# A nanobody against a bacterial pyridoxamine 5'-phosphate oxidase domain

The surface that the nanobody covered ran across β-strands and their neighboring loops and helices, mixing aromatic side chains with polar and charged groups. It belonged to a bacterial pyridoxamine 5'-phosphate oxidase N-terminal domain-containing protein.

Target: MTLDPQVDHRLRTEQNLWLATVRPNGTPHLVAIWFVWVAEKIYLCTGGDSVKVRNLTQNPQVSLALEDGTRPIVIEGLARPIDHPPAAVVDEFQRKYAWNIAGDDTYTQVIEIEPKRIRA

Starting nanobody: QVQLQESGGGLVQPGGSLRLSCAASGRTFYFGAEGWFRQAPGKGREFVASIDISDGDTDYTDSVKGRFTISRDNAKNTMYLQMNNLKPEDTATYYCARVPVDVPPRTAKFYDHWGQGTQVTVSS

Folding the sequences together gives this model.
């Protein structure tokens, strides 16, 4: 799918997204989180023992939205924990947030999200 | 705008207890993290404890684990730090901080709202 250049630009530059995951009992969980857009995938880095990681480990289906509901970007995708993020992902977190995720001893779980549908 | 105000500091003898409060006013955050940091004279700022606003997950620095308890009253938009079995090494200015997104809770620079601080002094 050819991505609109404006959508690609916003994914590279906007600071926060809302992440929706599904709890084991089927109820939704929603959190604002930092993210990077690399090689047409979304990457997150968060606590490995967090609610969002437990949820997506049991049900990989996630929904994502950028903050501006008057110019919506909504992404549906599949999330998975990964152990060894690509160097480009580490570099993008450093560029975007001044955050060396490789050196963080608290937030150690990188989540890779493959978009299945992007609605803009 | 979010404004944070600490209270509950003071002078206490070793072994004593204090309860710090951090009242937030302005925009209510339902997500992200709240944390307590402390700074002793001549030293850098140190992470003490954090709580995730949405799910209640907590984190503590090792030196306070088992003695300090962080909690939150969502209805009052207020965070607390119960400090038991206080030691002279706990003497510091205690600051509360808040950030509206999921960030590493021990990294002070990622918090974007800070209180003015409250003094805790533990001495005989």
């Amino acid at each position: 799918m050819t991505l609109d250049p404006q959508v690609d630009h916003r994914l590279r530059t906007e600071q926060n997204l809302w992440l929706a995951t599904v709890r084991p009992n089927g109820t939704p969980h929603l959190v604002a989180i930092w993210f990077v857009w690399v090689a047409e995938k979304i990457y997150l880095c968060t606590g490995g023992d967090s609610v969002k990681v437990r949820n997506l480990t049991q049900n990989p289906q996630v929904s994502l939205a950028l903050e501006d509901g008057t110019r919506p970007i909504v992404i549906e995708g599949l999330a998975r924990p990964i152990d060894h993020p690509p160097a480009a992902v580490v570099d993008e977190f450093q560029r975007k947030y001044a955050w060396n995720i490789a050196g963080d001893d608290t937030y150690t779980q990188v989540i890779e999200i493959e978009p299945k549908r992007i609605r803009a | 705008q979010v404004q944070l105000q600490e209270s509950g500091g003071g002078l206490v003898q070793p072994g004593g207890s204090l309860r710090l409060s951090c009242a937030a006013s302005g925009r209510t955050f339902y997500f992200g993290a709240e944390g307590w940091f402390r700074q002793a004279p001549g030293k850098g700022r140190e992470f003490v404890a954090s709580i995730d606003i949405s799910d209640g997950d907590t984190d503590y620095t090792d030196s306070v684990k088992g003695r300090f308890t962080i909690s939150r009253d969502n209805a009052k938009n207020t965070m607390y730090l119960q400090m038991n079995n206080l030691k002279p090494e706990d003497t510091a200015t205690y600051y509360c901080a808040r950030v509206p997104v999921d960030v590493p809770p021990r990294t002070a620079k990622f918090y974007d709202h800070w209180g003015q601080g409250t003094q805790v002094t533990v001495s005989s």

All structures and binding effects here were computed rather than measured, and are best read as plausible estimates. Residues are numbered sequentially along each chain, not by an antibody scheme.

The starting nanobody made most of its contacts through CDR3. A script chose substitutions in the binder, and each variant was compared with its parent, the best design up to that point.

## CDR2 and CDR3 across the site

The first variant had glutamate in place of Ser54, asparagine in place of Asp59, methionine in place of Val103 and arginine in place of Lys109. Ser54 and Asp59 had grazed target His29 and Thr106, respectively. Val103 had contacted target Trp34 and Tyr107, and Lys109 the backbone of target Ala98. The prediction was that, if tested, this variant should come out ahead of the parent.

Glu54 hydrogen-bonded to target His29, Arg109 also reached the backbone of target Tyr97, and binder Asp102 gained a backbone hydrogen bond with target Trp34. Longer polar side chains may have helped, though no single substitution could be credited. All four were carried forward.

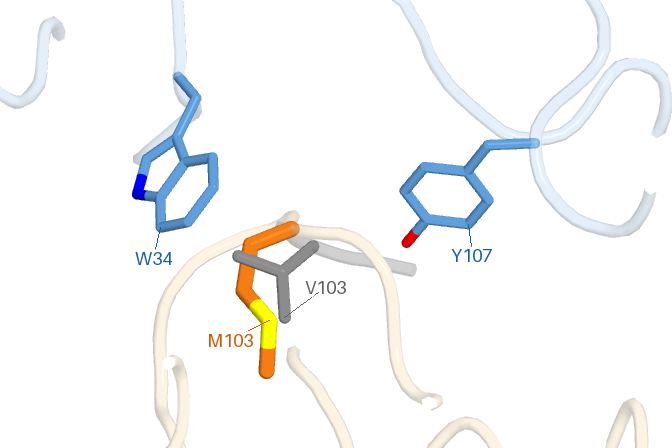
Methionine in place of Val103 near target Trp34 and Tyr107, with the old side chain gray, the new one orange and target residues blue. Dashes in these pictures mark polar contacts in a single prediction; the text goes by what most predictions agree on, which may be fewer bonds.

Next came alanine in place of Val101, which had rested against target Asn16, Ala32 and Ile33, and valine in place of Met103, which had lain on target Trp34. Against the target, the pair made for a worse predicted binder.

Ala101 reached only target Ala32, and binder Asp102 lost its backbone bond with target Trp34. Val103 kept methionine's contacts, so reduced packing at position 101 seemed the likelier cause.

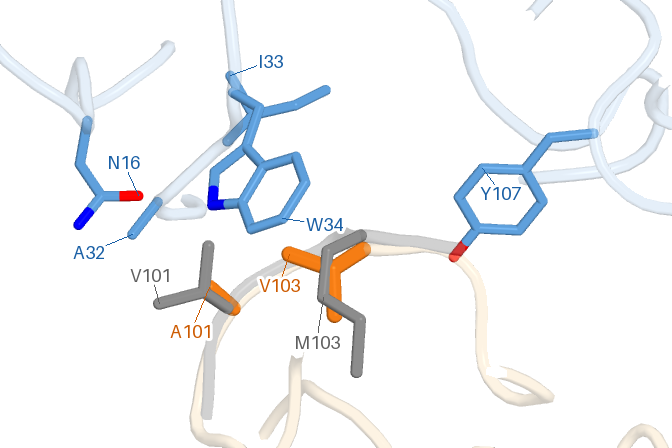
Alanine in place of Val101 and valine in place of Met103, with target Asn16, Ala32, Ile33 and Trp34.

The third variant had lysine in place of Arg106, a hydrogen-bond partner of target Thr106, and glycine in place of Phe110, which had leaned on target Trp34. The computed verdict was greatly improved binding.

Lys106 kept the hydrogen bond and added a salt bridge to target Asp105, while Gly110 only brushed target Trp34. The charge pair may have helped, or removing the ring may have let CDR3 settle. This variant became the parent.

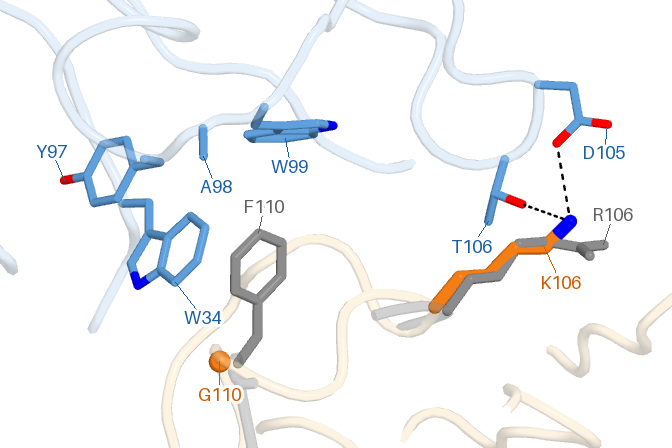
Lysine in place of Arg106 and glycine in place of Phe110, with target Trp34, Asp105 and Thr106.

## Around target Lys52 and Tyr107

The fourth variant had valine in place of Glu54, tryptophan in place of Asp102, tyrosine in place of Pro104 and leucine in place of Pro105. Glu54 had touched target His29 and Val51. Asp102 had paired its backbone with target Ala32 and Trp34, hydrogen-bonded to target Thr46 and Tyr107, and formed a salt bridge with target Lys52. Pro104 had lain against target Trp34 and Trp99, and Pro105 against target Thr106 and Tyr107. If tested, this variant was expected to fall far behind the parent.

It could not be placed reliably on the target. Bulky replacements probably disrupted a closely fitted loop and its polar network.

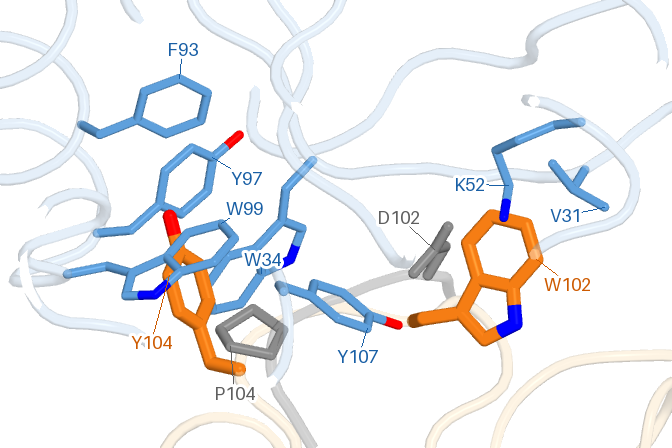
Tryptophan in place of Asp102 and tyrosine in place of Pro104, laid onto the parent's pose near target Trp34, Lys52, Trp99 and Tyr107.

Glutamate in place of Asp102 and alanine in place of Pro104 again altered the partners of target Lys52, Trp34 and Trp99. They made for a much worse binder in the model.

The binder shifted. Glu102 kept the salt bridge but lost the hydrogen bonds to target Trp34, Thr46 and Tyr107, and Ala104 left the tryptophans. Negative charge alone was apparently insufficient, although the missing proline may also have mattered.

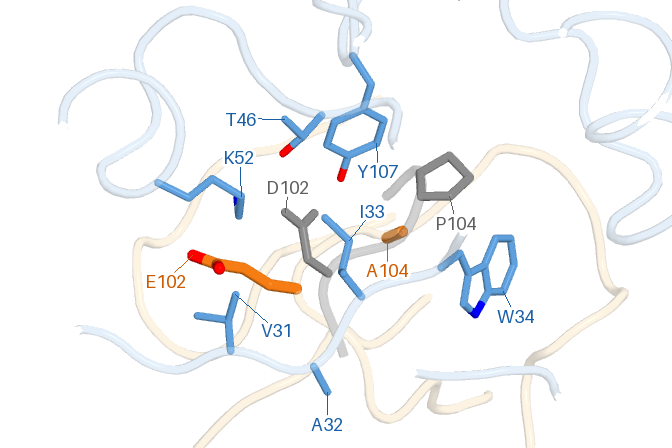
Glutamate in place of Asp102 and alanine in place of Pro104, with target Trp34, Thr46, Lys52 and Tyr107.

Another variant put glutamine in place of Asp102, within the same polar network, and phenylalanine in place of Met103, beside target Trp34. The predicted verdict was sharply reduced binding.

No dependable binding mode emerged. Glutamine is longer than aspartate and cannot form a salt bridge, a plausible cost that could not be separated from the added ring.

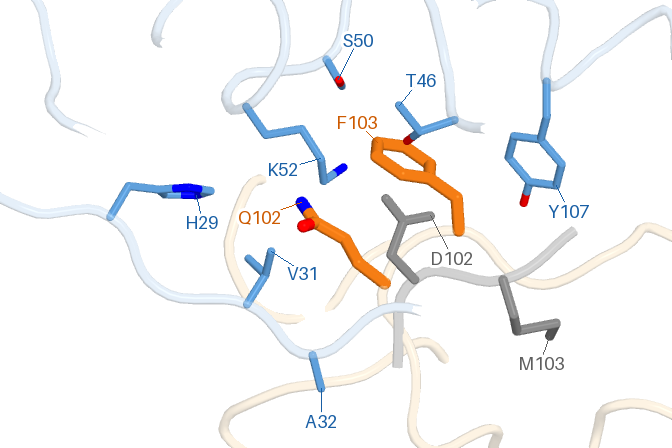
Glutamine in place of Asp102 and phenylalanine in place of Met103, with target Thr46, Lys52 and Tyr107.

## The edges of the site

Leucine in place of Glu54, which had bonded to target His29, came with serine in place of Pro105, which had covered target Thr106 and Tyr107. In a test, the pair would be expected to trail the parent by far.

The binder's position was uncertain. Leucine's side chain cannot hydrogen-bond to histidine, and serine lacks proline's rigidity, so either could have contributed.

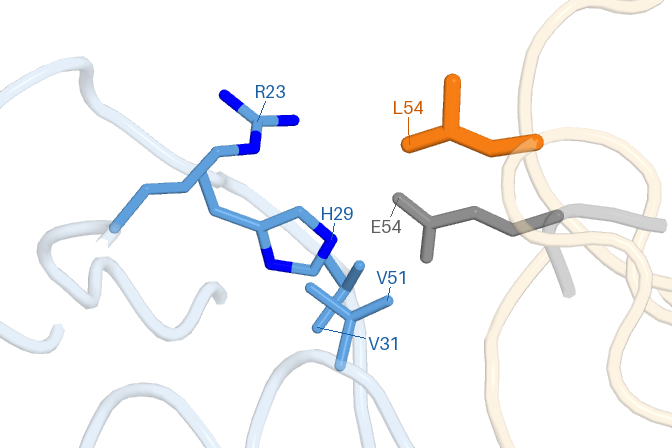
Leucine in place of Glu54, with target His29, Val31 and Val51.

The eighth variant had leucine in place of Phe31, which had sat against target Trp18 and Val31, and serine in place of Lys106, the partner of target Asp105 and Thr106. These made for a worse modelled binder.

Leu31 merely grazed target Leu30, and Ser106 held no lasting contact. Both side chains were probably too small to reach the former partners.

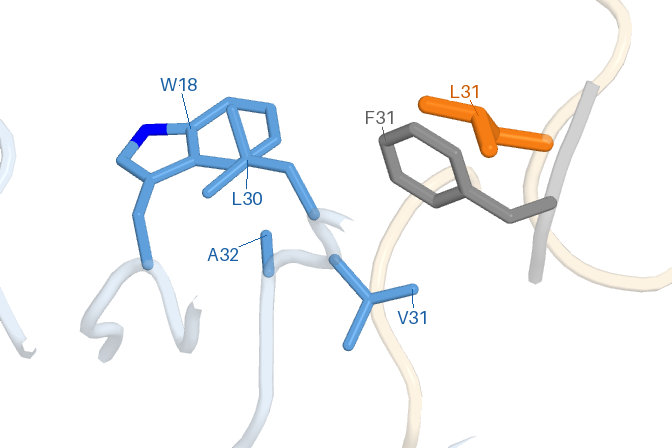
Leucine in place of Phe31, with target Trp18, Leu30 and Val31.

Serine in place of Phe29 and leucine in place of Thr107 changed binder residues that had made no persistent contact with the target. The modelled verdict was improved binding.

Ser29 remained unengaged, but Leu107 settled against target Trp34 and Trp99. Covering these rings with a nonpolar side chain was the likely benefit, though an indirect effect of Ser29 remained possible. Both substitutions entered the parent.

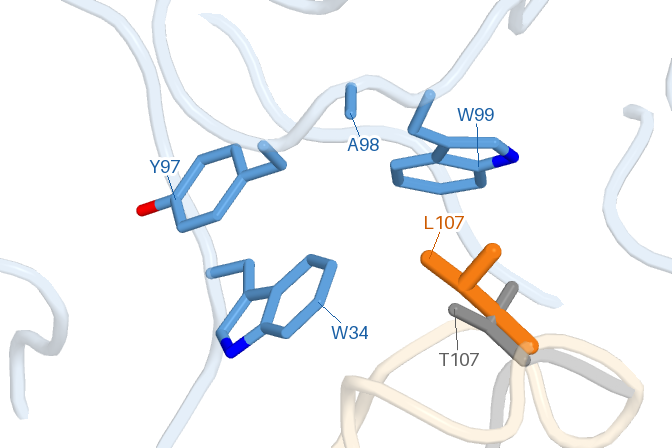
Leucine in place of Thr107, with target Trp34 and Trp99.

## Along the strand at target Ala32

The tenth variant had isoleucine in place of Val101, a neighbor of target Asn16, Ala32 and Ile33, and histidine in place of Asp102, the counter-charge to target Lys52. If tested, it was predicted to finish well behind the parent.

Ile101 exchanged target Ile33 for Trp34. His102 kept the backbone pairing and hydrogen-bonded to target Lys52, but lost the salt bridge and the bonds to target Thr46 and Tyr107. Backbone pairing apparently could not make up for the carboxylate.

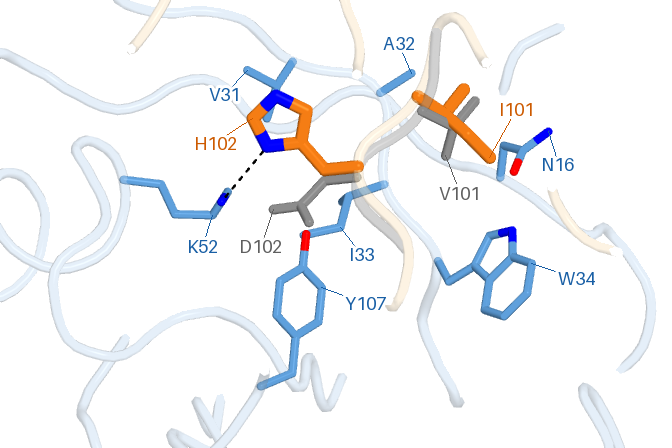
Histidine in place of Asp102 and isoleucine in place of Val101, with target Ala32, Ile33, Trp34 and Lys52.

Asparagine in place of Asp102, facing target Lys52, was then combined with isoleucine in place of Leu107, on target Trp34 and Trp99. Together they made for a far poorer predicted binder.

The model found no trustworthy arrangement. Asparagine nearly matches aspartate in shape, which suggested that charge mattered, although isoleucine's different branching may also have fitted poorly.

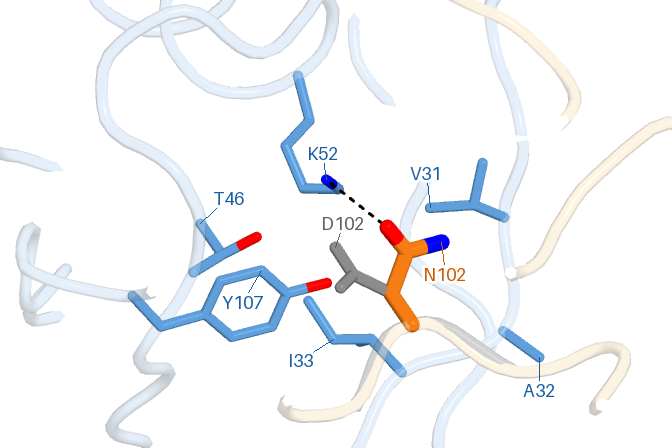
Asparagine in place of Asp102, with target Thr46, Lys52 and Tyr107.

## The target's aromatic patches

The twelfth variant had histidine in place of Phe31, leucine in place of Pro104, aspartate in place of Arg109 and threonine in place of Gly110. On the target, Phe31 had met Trp18 and Val31, Pro104 had met Trp34 and Trp99, Arg109 had bonded to the Ala98 backbone, and Gly110 had skimmed Trp34. The verdict was a large fall in predicted binding.

No reliable complex was available to assign the cause. One candidate was Asp109, whose side chain could not replace arginine as a hydrogen-bond donor.

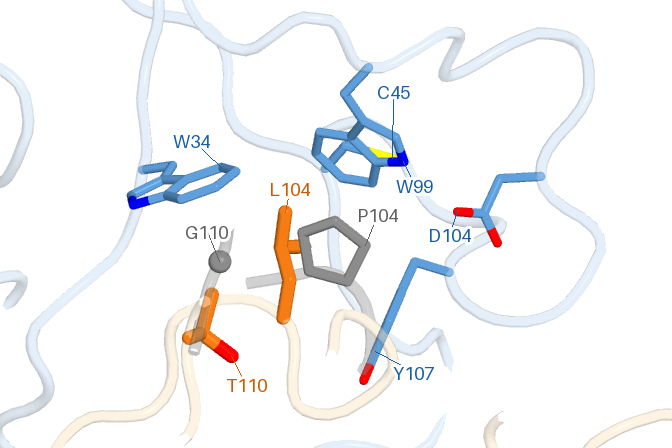
Leucine in place of Pro104 and threonine in place of Gly110, with target Trp34, Trp99 and Tyr107.

Lysine in place of Pro104 and tyrosine in place of Gly110 both replaced neighbors of target Trp34. If tested, this pair was expected to come out far behind the parent.

Its placement was unresolved. A flexible, charged lysine probably suited the target's tryptophans poorly, and tyrosine may have crowded the loop.

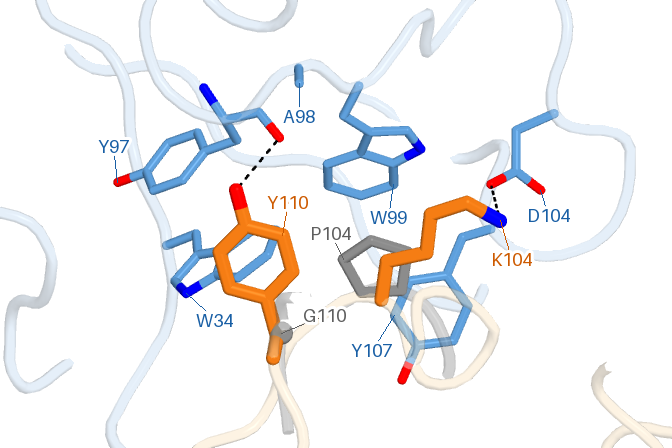
Lysine in place of Pro104 and tyrosine in place of Gly110, with target Trp34 and Trp99.

Phenylalanine in place of Pro105, which had rested on target Tyr107, accompanied asparagine in place of Arg109, which had bonded to target Ala98. By computation, they made for a much weaker binder.

Phe105 still lay on target Tyr107, while Asn109 lost the hydrogen bond and scarcely reached target Tyr97. These modest changes did not fully explain so large a drop; lost loop rigidity may have contributed.

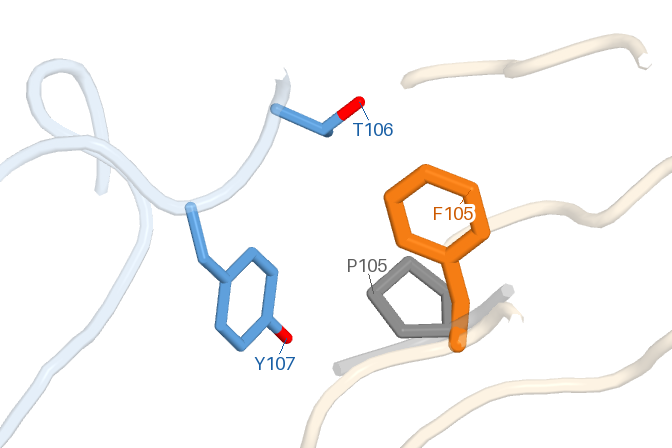
Phenylalanine in place of Pro105, with target Thr106 and Tyr107.

Leucine in place of Phe31, the partner of target Trp18 and Val31, recurred with aspartate in place of Gly110, at the edge of target Trp34. The computed verdict was greatly reduced binding.

No convincing bound structure resulted. Leu31 had accompanied a smaller loss in an earlier parent, so suspicion fell on Asp110, which would put a charge beside a nonpolar patch.

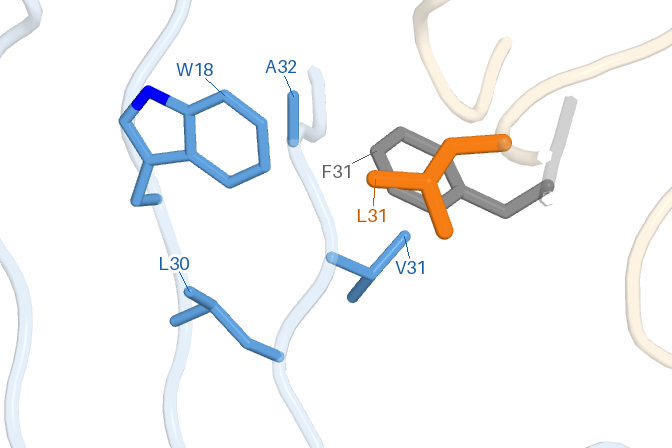
Leucine in place of Phe31, with target Trp18, Leu30, Val31 and Ala32.

## The interface as a whole

The ninth variant was the best overall, with a confidently modelled interface and far better predicted binding than the start. It carried the new residues Ser29, Glu54, Asn59, Met103, Lys106, Leu107, Arg109 and Gly110.

Final nanobody: QVQLQESGGGLVQPGGSLRLSCAASGRTSYFGAEGWFRQAPGKGREFVASIDIEDGDTNYTDSVKGRFTISRDNAKNTMYLQMNNLKPEDTATYYCARVPVDMPPKLARGYDHWGQGTQVTVSS

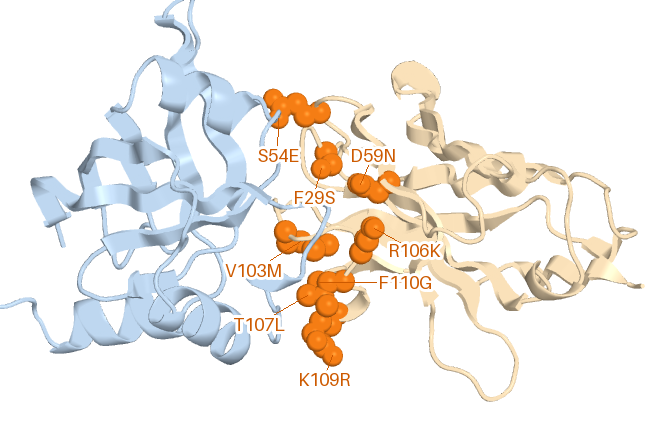
The whole final complex, with the target pale blue, the binder pale orange and side chains that differ from the start as orange spheres.

Because substitutions always came in groups, preferences at single positions remained inferences. Above all, the predictions favored aspartate at binder position 102, with the length and charge to meet target Thr46, Lys52 and Tyr107. Around it they favored nonpolar packing: Val101 against the target strand, Met103 on target Trp34, Pro104 and Leu107 on target Trp34 and Trp99, and Pro105 on target Tyr107.

At the edges, they favored an aromatic Phe31 by target Trp18, a hydrogen-bonding Glu54 by target His29, a positive Lys106 by target Asp105, and a long donor, Arg109, by the backbone of target Ala98. They disfavored variants that replaced the binder's Asp102, Pro104 or Pro105, shrank its side chains at 31, 101 or 109, gave up the charge at 106, or put a side chain back on Gly110.